# Side-chain swaps in a minibinder for a glycine cleavage system H protein

The target is the probable glycine cleavage system H protein from Sulfolobaceae.

Target sequence: MAEVYGFKFPEDLLYDAEKHVWAKLENGNVITLGITDLGQYMIGRIFAVEPKEIGAKINSRTPVFTLESAKWVGKFRFPVEGEVIDVNKELIDHPEKINEDPYNAWIVKIKVEKIPQNFKPFSEVKSYFEKEGERIAKR

Starting binder sequence: SIENLSKEQLKNLVKELREIRKEFAKDMGISEDEVYDFFGSKPMEEVVEEIMNLSKEEFEEWKKKNKKRLIEMYEEYKKEKNQ

Here is the predicted structure of the unmutated complex.
């Protein structure tokens, strides 16, 4: 478990750093997606999570999930082609679990044709998170 | 303060925010995706603070009174995005 300005980053996950999304590689070309500890802090208290439905075909233009807070609302897209195979229905009624326990509050699972190149090991994106954490700490 | 809202109050707030976005998309003739990008880029906190304690009647009046303001904010957002 790496730590950057008090924010935690499991070293066994992949990261889309600019979107503040973590990915876990599963067997069978499946990736599990969620929000990082730093991401949930920056977004604030999450009111709603809207994952794409199970069975939906996705491409780079397809939002995979939407998050909503008092500070921000956004749709999340990734450079993947695949299918949504699971959604965390607990987050429909308890979206705040993303704030409370971000690395266990997975949002969707996607079966992908290829592992997307936007997701990097923590070692490759550590400097991005250090810059973000430093910016927050100097406030 | 938003931190003090009950779960039921938060559900209503989400419903109202979605209504604002849906009506704005329709009025402006733009996609919901573009509306989400706009509201995600600008002071959603201010809108939240203004509407979170309104009655239904007050909320409908708020929408009428703030339509021009939202249009002006959107035009400013488009100018910034093109830079």
């Amino acid at each position: 478990m790496a730590e950057v300005y008090g924010f935690k980053f499991p070293e066994d996950l992949l990261y889309d750093a600019e979107k503040h999304v973590w990915a876990k590689l599963e067997n069978g070309n499946v990736i599990t997606l969620g929000i990082t500890d730093l991401g949930q802090y920056m977004i604030g208290r999450i009111f709603a999570v809207e994952p794409k439905e199970i069975g939906a075909k996705i491409n780079s233009r397809t939002p995979v999930f939407t998050l909503e807070s008092a500070k921000w609302v956004g749709k999340f897209r990734f450079p993947v082609e695949g299918e949504v195979i699971d959604v965390n229905k607990e987050l429909i009624d308890h979206p705040e679990k993303i704030n409370e326990d971000p690395y266990n509050a997975w949002i969707v699972k996607i079966k992908v044709e290829k592992i997307p190149q936007n997701f990097k090991p923590f070692s490759e994106v550590k400097s991005y998170f250090e810059k973000e954490g430093e910016r927050i700490a100097k406030r | 303060s938003i931190e003090n809202l009950s779960k039921e109050q938060l559900k209503n707030l989400v419903k109202e925010l979605r209504e604002i976005r849906k009506e704005f998309a329709k009025d402006m003739g733009i996609s919901e995706d573009e509306v989400y990008d706009f509201f995600g880029s600008k002071p959603m906190e201010e809108v939240v603070e203004e509407i979170m304690n309104l009655s239904k009647e007050e909320f409908e009046e708020w929408k009428k009174k703030n339509k021009k303001r939202l249009i002006e904010m959107y035009e400013e957002y488009k100018k910034e995005k093109n830079q």

Every structure and binding change here is computed, and none is measured in the lab.

1. Is swapping I2D and E45R into the binder bad news for binding? Result: Yes, predicted binding suffers. In the starting design, I2 lies in a loop against target F47 and A70, while E45 in helix 3 only grazes target A70 and K71. The variant cannot be placed on the target with confidence. Aspartate may suit that nonpolar patch poorly, but either swap could be responsible. The starting design remains the running best.

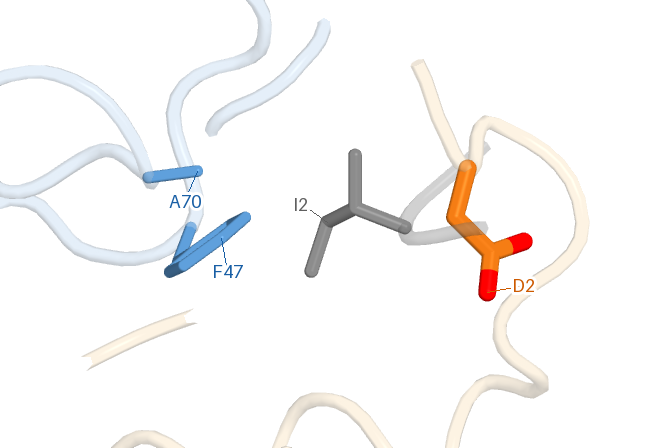
I2D laid onto the earlier design's pose near target F47 and A70, with the old side chain gray, the new one orange and target residues blue. Here and below, any dashes link polar atoms that lie close in one sampled model; some don't hold up in repeat predictions, and the text doesn't count them.

2. Is R18W favourable or unfavourable for binding? Result: Unfavourable, by prediction. Binder R18, in helix 1, forms salt bridges with target E50 and E68. Tryptophan offers these acids bulk without positive charge, which may explain why no reliable pose emerges.

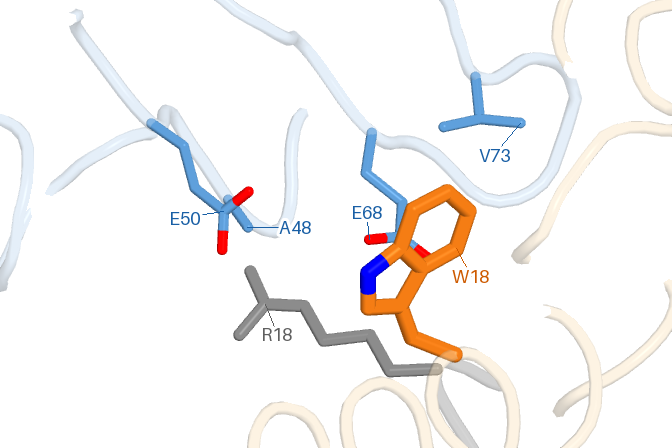
R18W laid onto the earlier design's pose near target E50 and E68.

3. What do Y36M and V48E together do to target engagement? Result: Engagement is predicted to weaken. Binder Y36, in helix 2, rests on target T66, V73 and K75, and V48 in helix 3 meets target A70. The pair removes a broad ring and turns a nonpolar contact into a charge. Either could account for the variant's uncertain placement.

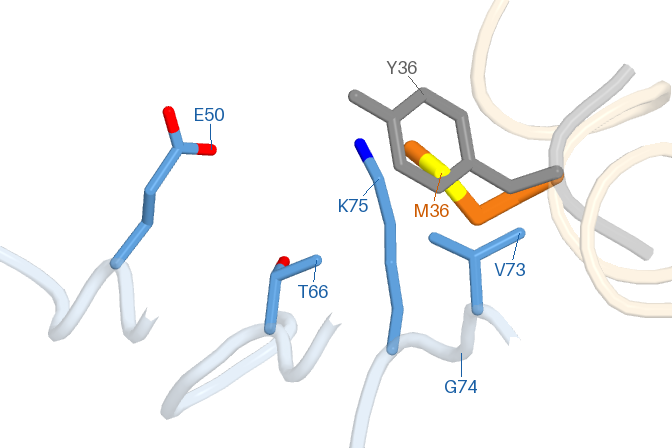
Y36M laid onto the earlier design's pose near target T66, V73 and K75.

4. Which word fits the R21N variant's binding, stronger or weaker? Result: Weaker, as modelled. Binder R21 reaches from helix 1 to form a salt bridge with target E68. Asparagine is shorter and uncharged, so it presumably cannot stand in, and the variant finds no convincing pose.

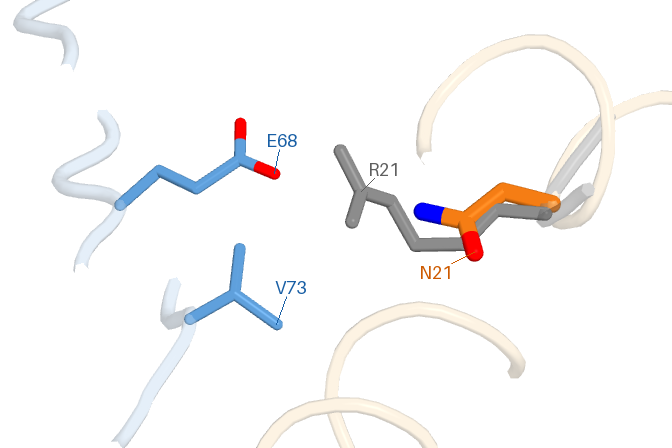
R21N laid onto the earlier design's pose near target E68 and V73.

5. Is M44Q bad news for binding? Result: No, good news: predicted binding rises sharply. Binder M44, in helix 3, lies against target E68, K71, W72 and V73. Glutamine keeps the last three contacts and adds hydrogen bonds to E68 and the backbone of target S69. Elsewhere, binder L17 gains contact with target F47, and R18 gives up its salt bridge to E68.

The site seems to reward a side chain of about methionine's size whose tip can hydrogen bond. This variant becomes the running best, and Q44 is carried forward.

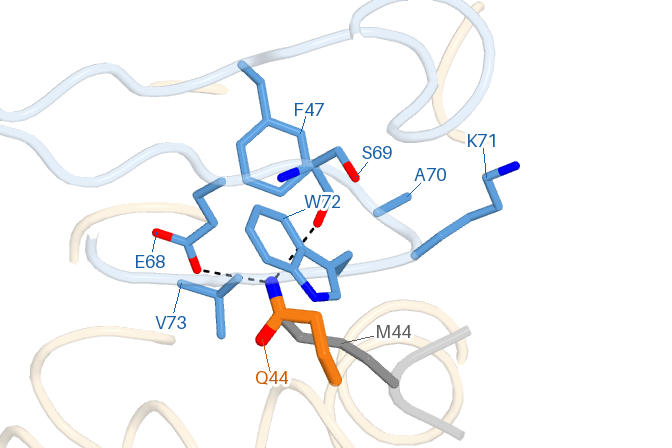
M44Q beside target E68, S69, K71, W72 and V73.

6. Would you call R18N favourable or unfavourable? Result: Unfavourable for predicted binding. In the running best, binder R18 touches target E50 and forms a salt bridge with it. Asparagine loses both interactions and merely brushes target E68. New backbone hydrogen bonds, from binder G40 to target W72 and binder Q44 to target K71, evidently do not compensate. As with tryptophan, the missing charge is a likely cause.

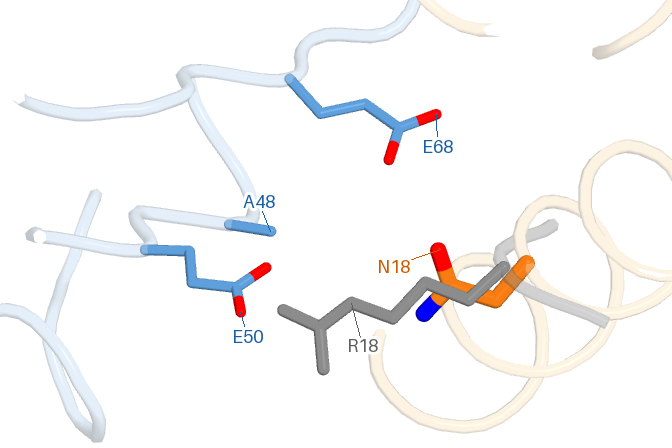
R18N beside target E50 and E68.

7. What follows for target engagement from D33E with F39L? Result: Far weaker engagement is predicted. Both positions are in binder helix 2, where D33 forms salt bridges with target K75 and R77, and F39 hardly reaches target V73. The swaps look mild, preserving the acid at one site and nonpolar character at the other, yet the variant has no dependable pose. This pair alone cannot tell us which swap matters.

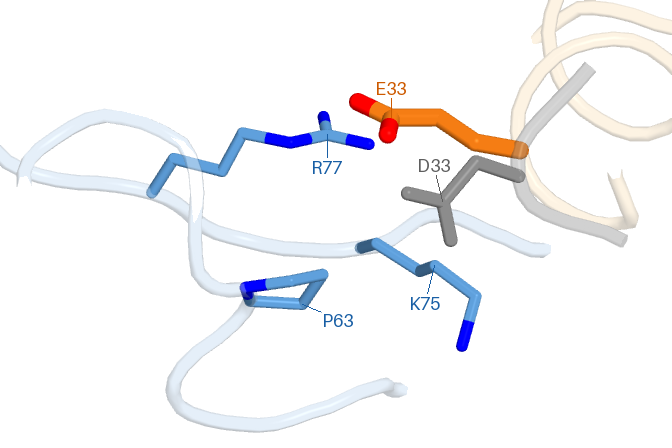
D33E laid onto the earlier design's pose near target K75 and R77.

8. With Q44H and E45A, is binding stronger or weaker? Result: Neither; it is predicted to be about equal. Histidine at binder position 44 keeps the hydrogen bond to the target S69 backbone and still lies against W72 and V73. It touches target E68 without hydrogen bonding to it and loses contact with K71. Alanine at binder position 45 meets K71, as glutamate does. The hydrogen bond to E68 thus seems dispensable, at least in this pairing. Neither swap is kept.

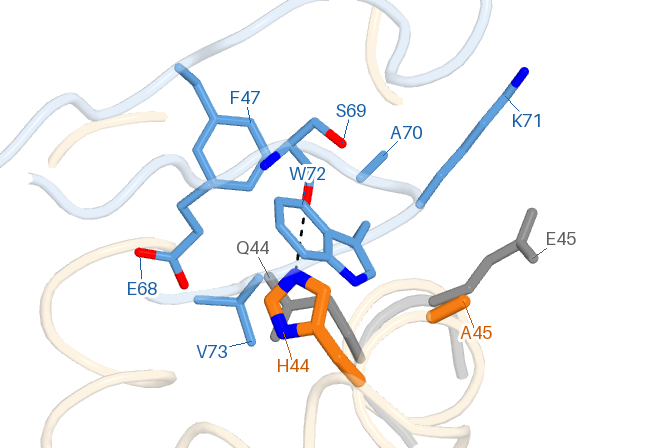
Q44H and E45A beside target E68, S69, K71, W72 and V73.

9. Does Q44R spell bad news for binding? Result: Yes, predicted binding suffers badly. Arginine might seem a natural partner for target E68, but the variant cannot be positioned reliably. Binder Q44 fits among target E68, S69, K71, W72 and V73, and a longer, charged side chain may be too much for that space, particularly beside the positive K71.

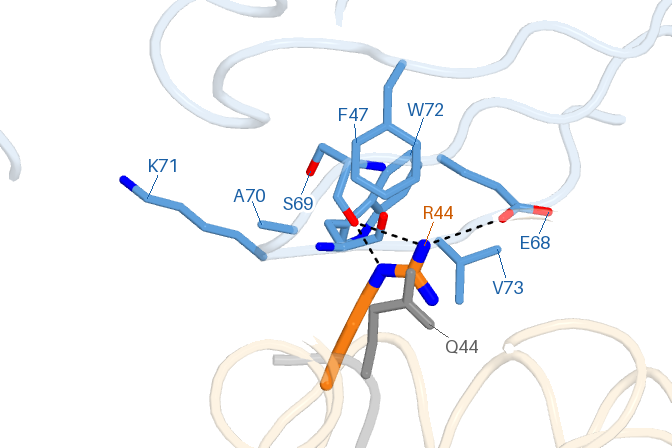
Q44R beside target E68, S69, K71, W72 and V73.

10. Is V48I a favourable or an unfavourable swap? Result: Strongly unfavourable in the prediction. Isoleucine keeps valine's contact with target A70 and also reaches target F47. However, three packing contacts disappear: binder L13 with target F47, binder D33 with target K75, and binder Q44 with target K71. One extra carbon may be enough to shift how the binder sits, so a local gain can cost more elsewhere.

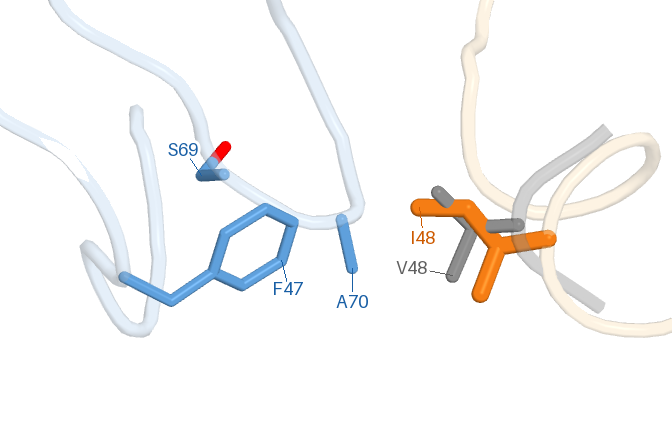
V48I beside target F47 and A70.

11. How should Q44H with V48A affect target engagement? Result: The prediction is much weaker engagement. Binder H44 makes the same contacts as in variant 8, but alanine at position 48 scarcely reaches target A70, which valine packs against. Binder R18 regains its salt bridge to target E68, to little avail. Since histidine is tolerated in variant 8, suspicion falls on V48A, though that variant also carries E45A and the comparison is imperfect.

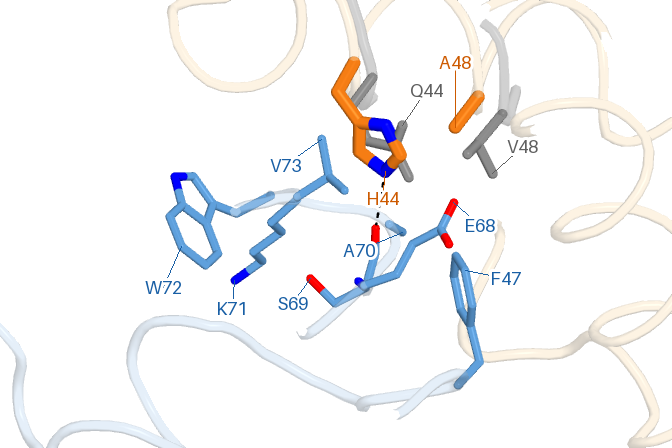
Q44H and V48A beside target E68, S69, A70, W72 and V73.

12. When R21N is made in the design carrying Q44, is binding stronger or weaker? Result: Far weaker, as computed. The swap again takes away the charge that binder R21 pairs with target E68, and again the pose is uncertain. Although binder Q44 hydrogen bonds to that same glutamate, it apparently cannot replace the salt bridge.

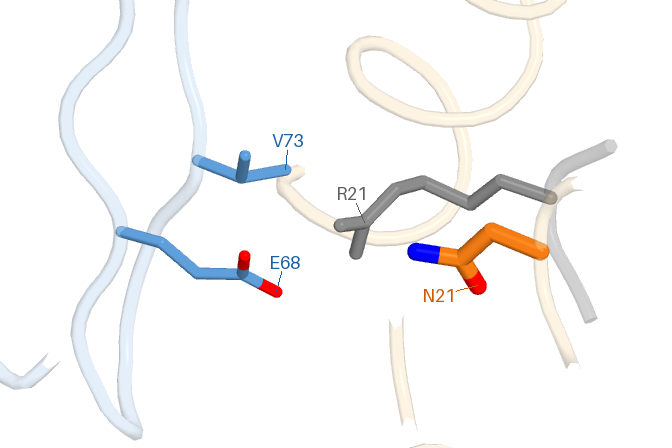
R21N laid onto the earlier design's pose near target E68 and V73.

13. Is F39L on its own bad news for binding? Result: Yes, predicted binding falls steeply, and no trustworthy pose remains. Binder F39 only skims target V73, so its target contacts do not explain the loss. Perhaps the ring supports the binder's own fold. This swap could account for variant 7 by itself, which leaves the effect of D33E unknown.

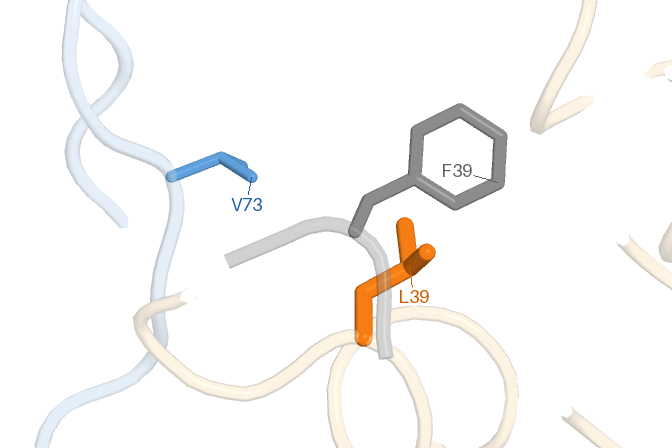
F39L beside target V73.

14. Are L17K and Y36R together favourable or unfavourable? Result: Very unfavourable for modelled binding. Binder L17, in helix 1, leans on target F47, and binder Y36 covers target T66, V73 and K75. Both swaps bring positive charge to largely nonpolar contacts, and R36 may also be repelled by K75. The variant's placement is too uncertain to show new contacts, and neither swap can be singled out.

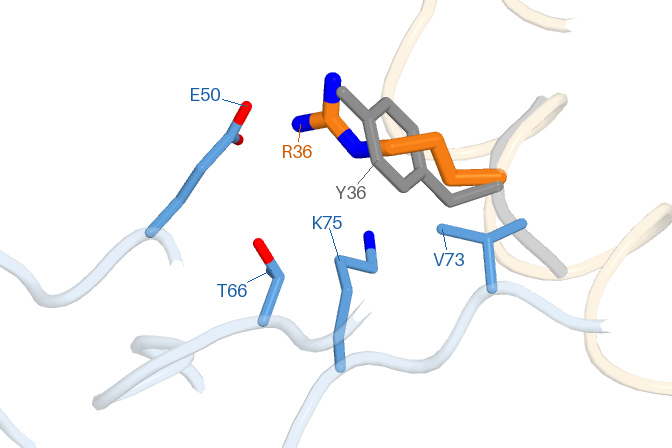
Y36R beside target T66, V73 and K75.

15. What happens to target engagement with E3L and Q44Y? Result: It is expected to be far weaker. Binder loop position 3 has only a glancing contact with target R45, before and after. Tyrosine at binder position 44 keeps the hydrogen bond to the target S69 backbone and packs against A70, K71, W72 and V73, but loses the hydrogen bond to E68. Binder R18 regains its salt bridge to E68, while L17 leaves target F47.

The large ring may disturb the fit, although E3L could contribute. Evidently the S69 hydrogen bond is no guarantee of a good outcome.

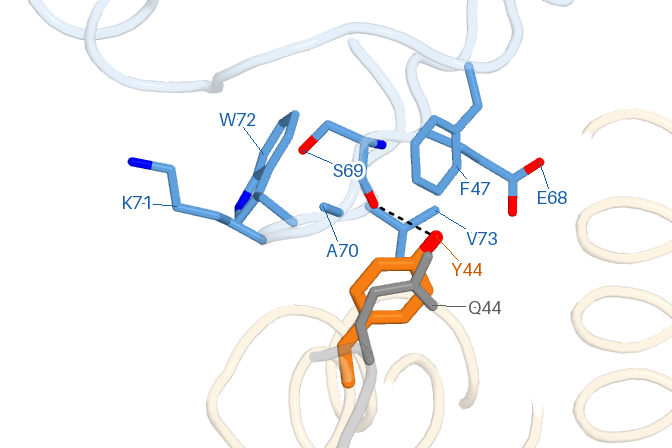
Q44Y beside target E68, S69, A70, K71, W72 and V73.

16. Do L10A and E45L make binding stronger or weaker? Result: Stronger, according to the prediction. Alanine at position 10, in binder helix 1, still touches target F47, and leucine at binder position 45 still touches target K71. The contacts change elsewhere: binder L5 now lies against F47 and makes a backbone hydrogen bond to target R45, while binder L17 loses F47.

The smaller residue at position 10 may let the binder's opening loop settle closer, but the credit belongs to the pair. Both swaps join Q44 in the new running best.

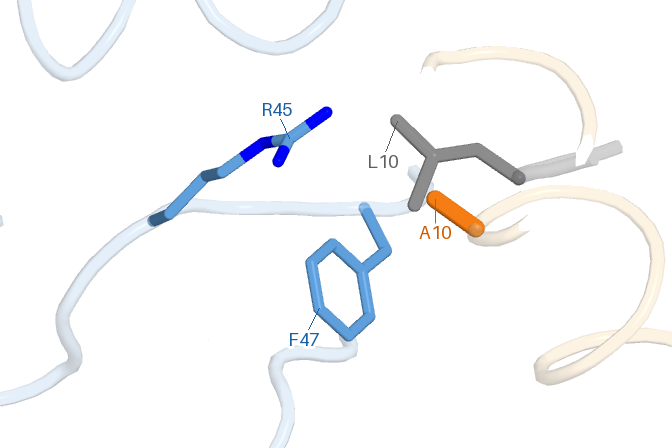
L10A beside target R45 and F47.

17. Is R18K with L45K bad news for binding? Result: No, it is neutral news for predicted binding. Binder K18 preserves the salt bridge to target E50, and K45 meets target K71 as leucine does. Binder E32 gains packing and a salt bridge with target K75, and binder L17 touches target E68, while binder D37 loses its salt bridge to target R77. These changes may roughly cancel. The running best is unchanged.

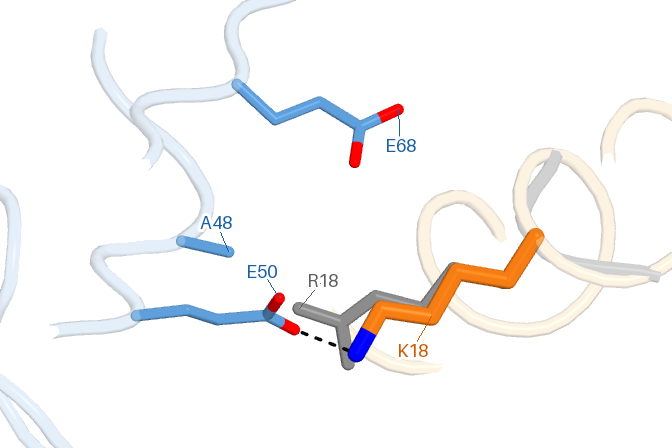
R18K beside target A48, E50 and E68.

18. Taken alone, is R18K favourable or unfavourable? Result: Neither; it looks neutral in the prediction. Lysine again holds the salt bridge to target E50, and binder V14 adds a contact with target E68. Set beside tryptophan and asparagine, this suggests that positive charge is what position 18 needs. It also implies that L45K makes little difference in variant 17. R18 stays.

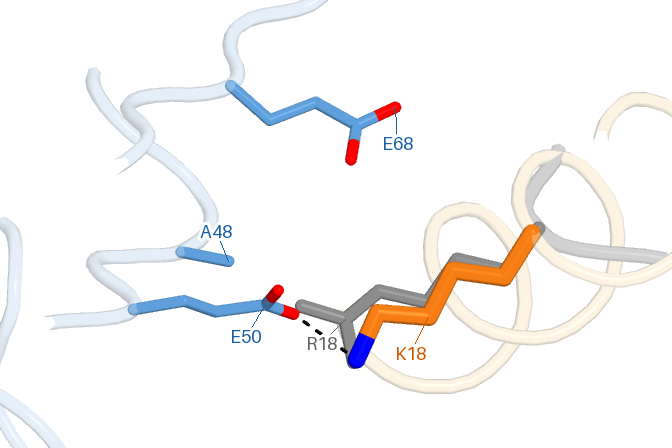
R18K beside target A48, E50 and E68.

The best design overall is variant 16, which carries L10A, M44Q and E45L. Its interface is modelled with confidence, and its predicted binding is far better than that of the starting design.

Final binder sequence: SIENLSKEQAKNLVKELREIRKEFAKDMGISEDEVYDFFGSKPQLEVVEEIMNLSKEEFEEWKKKNKKRLIEMYEEYKKEKNQ

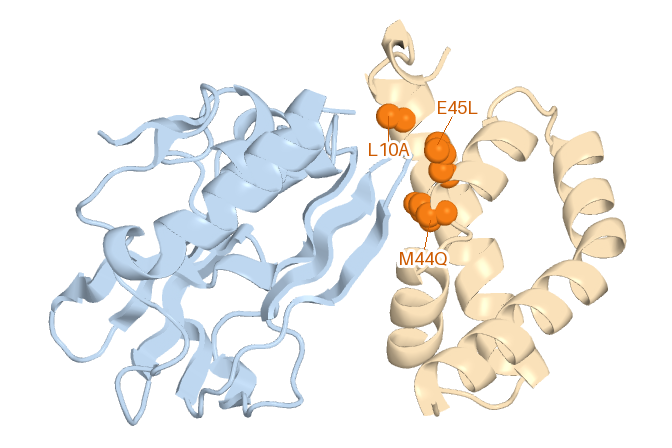
The whole final complex, with the target pale blue, the binder pale orange and the side chains that differ from the start as orange spheres.

So what does this target want from a binder? The predictions favour a compact, hydrogen-bonding side chain at binder position 44, facing target E68 and the S69 backbone and resting on K71, W72 and V73. Glutamine does best, and histidine is tolerated alongside E45A. They also favour positive charges opposite the target's acids: arginine or lysine at binder position 18 for E50, and arginine at 21 for E68. In the final model, binder D33 and D37 pair with target K75 and R77, though neither is tested alone.

Around target F47 and A70, the predictions favour closely fitted nonpolar residues, supplied by binder I2, L5, A10, L13, V14 and V48. Valine appears to be the size that suits position 48. Binder Y36, over target T66, V73 and K75, is worth keeping, although the evidence comes only from paired swaps, and so is F39 despite its slight contact. Binder position 45 seems more forgiving, with leucine and lysine about equal.

The predictions argue against removing the charge at binder position 18 or 21, placing arginine at 44, trading F39 for leucine, or enlarging V48. Less certainly, they discourage tyrosine at 44, alanine at 48, and new charges at the binder's nonpolar contacts with target F47, A70 and V73.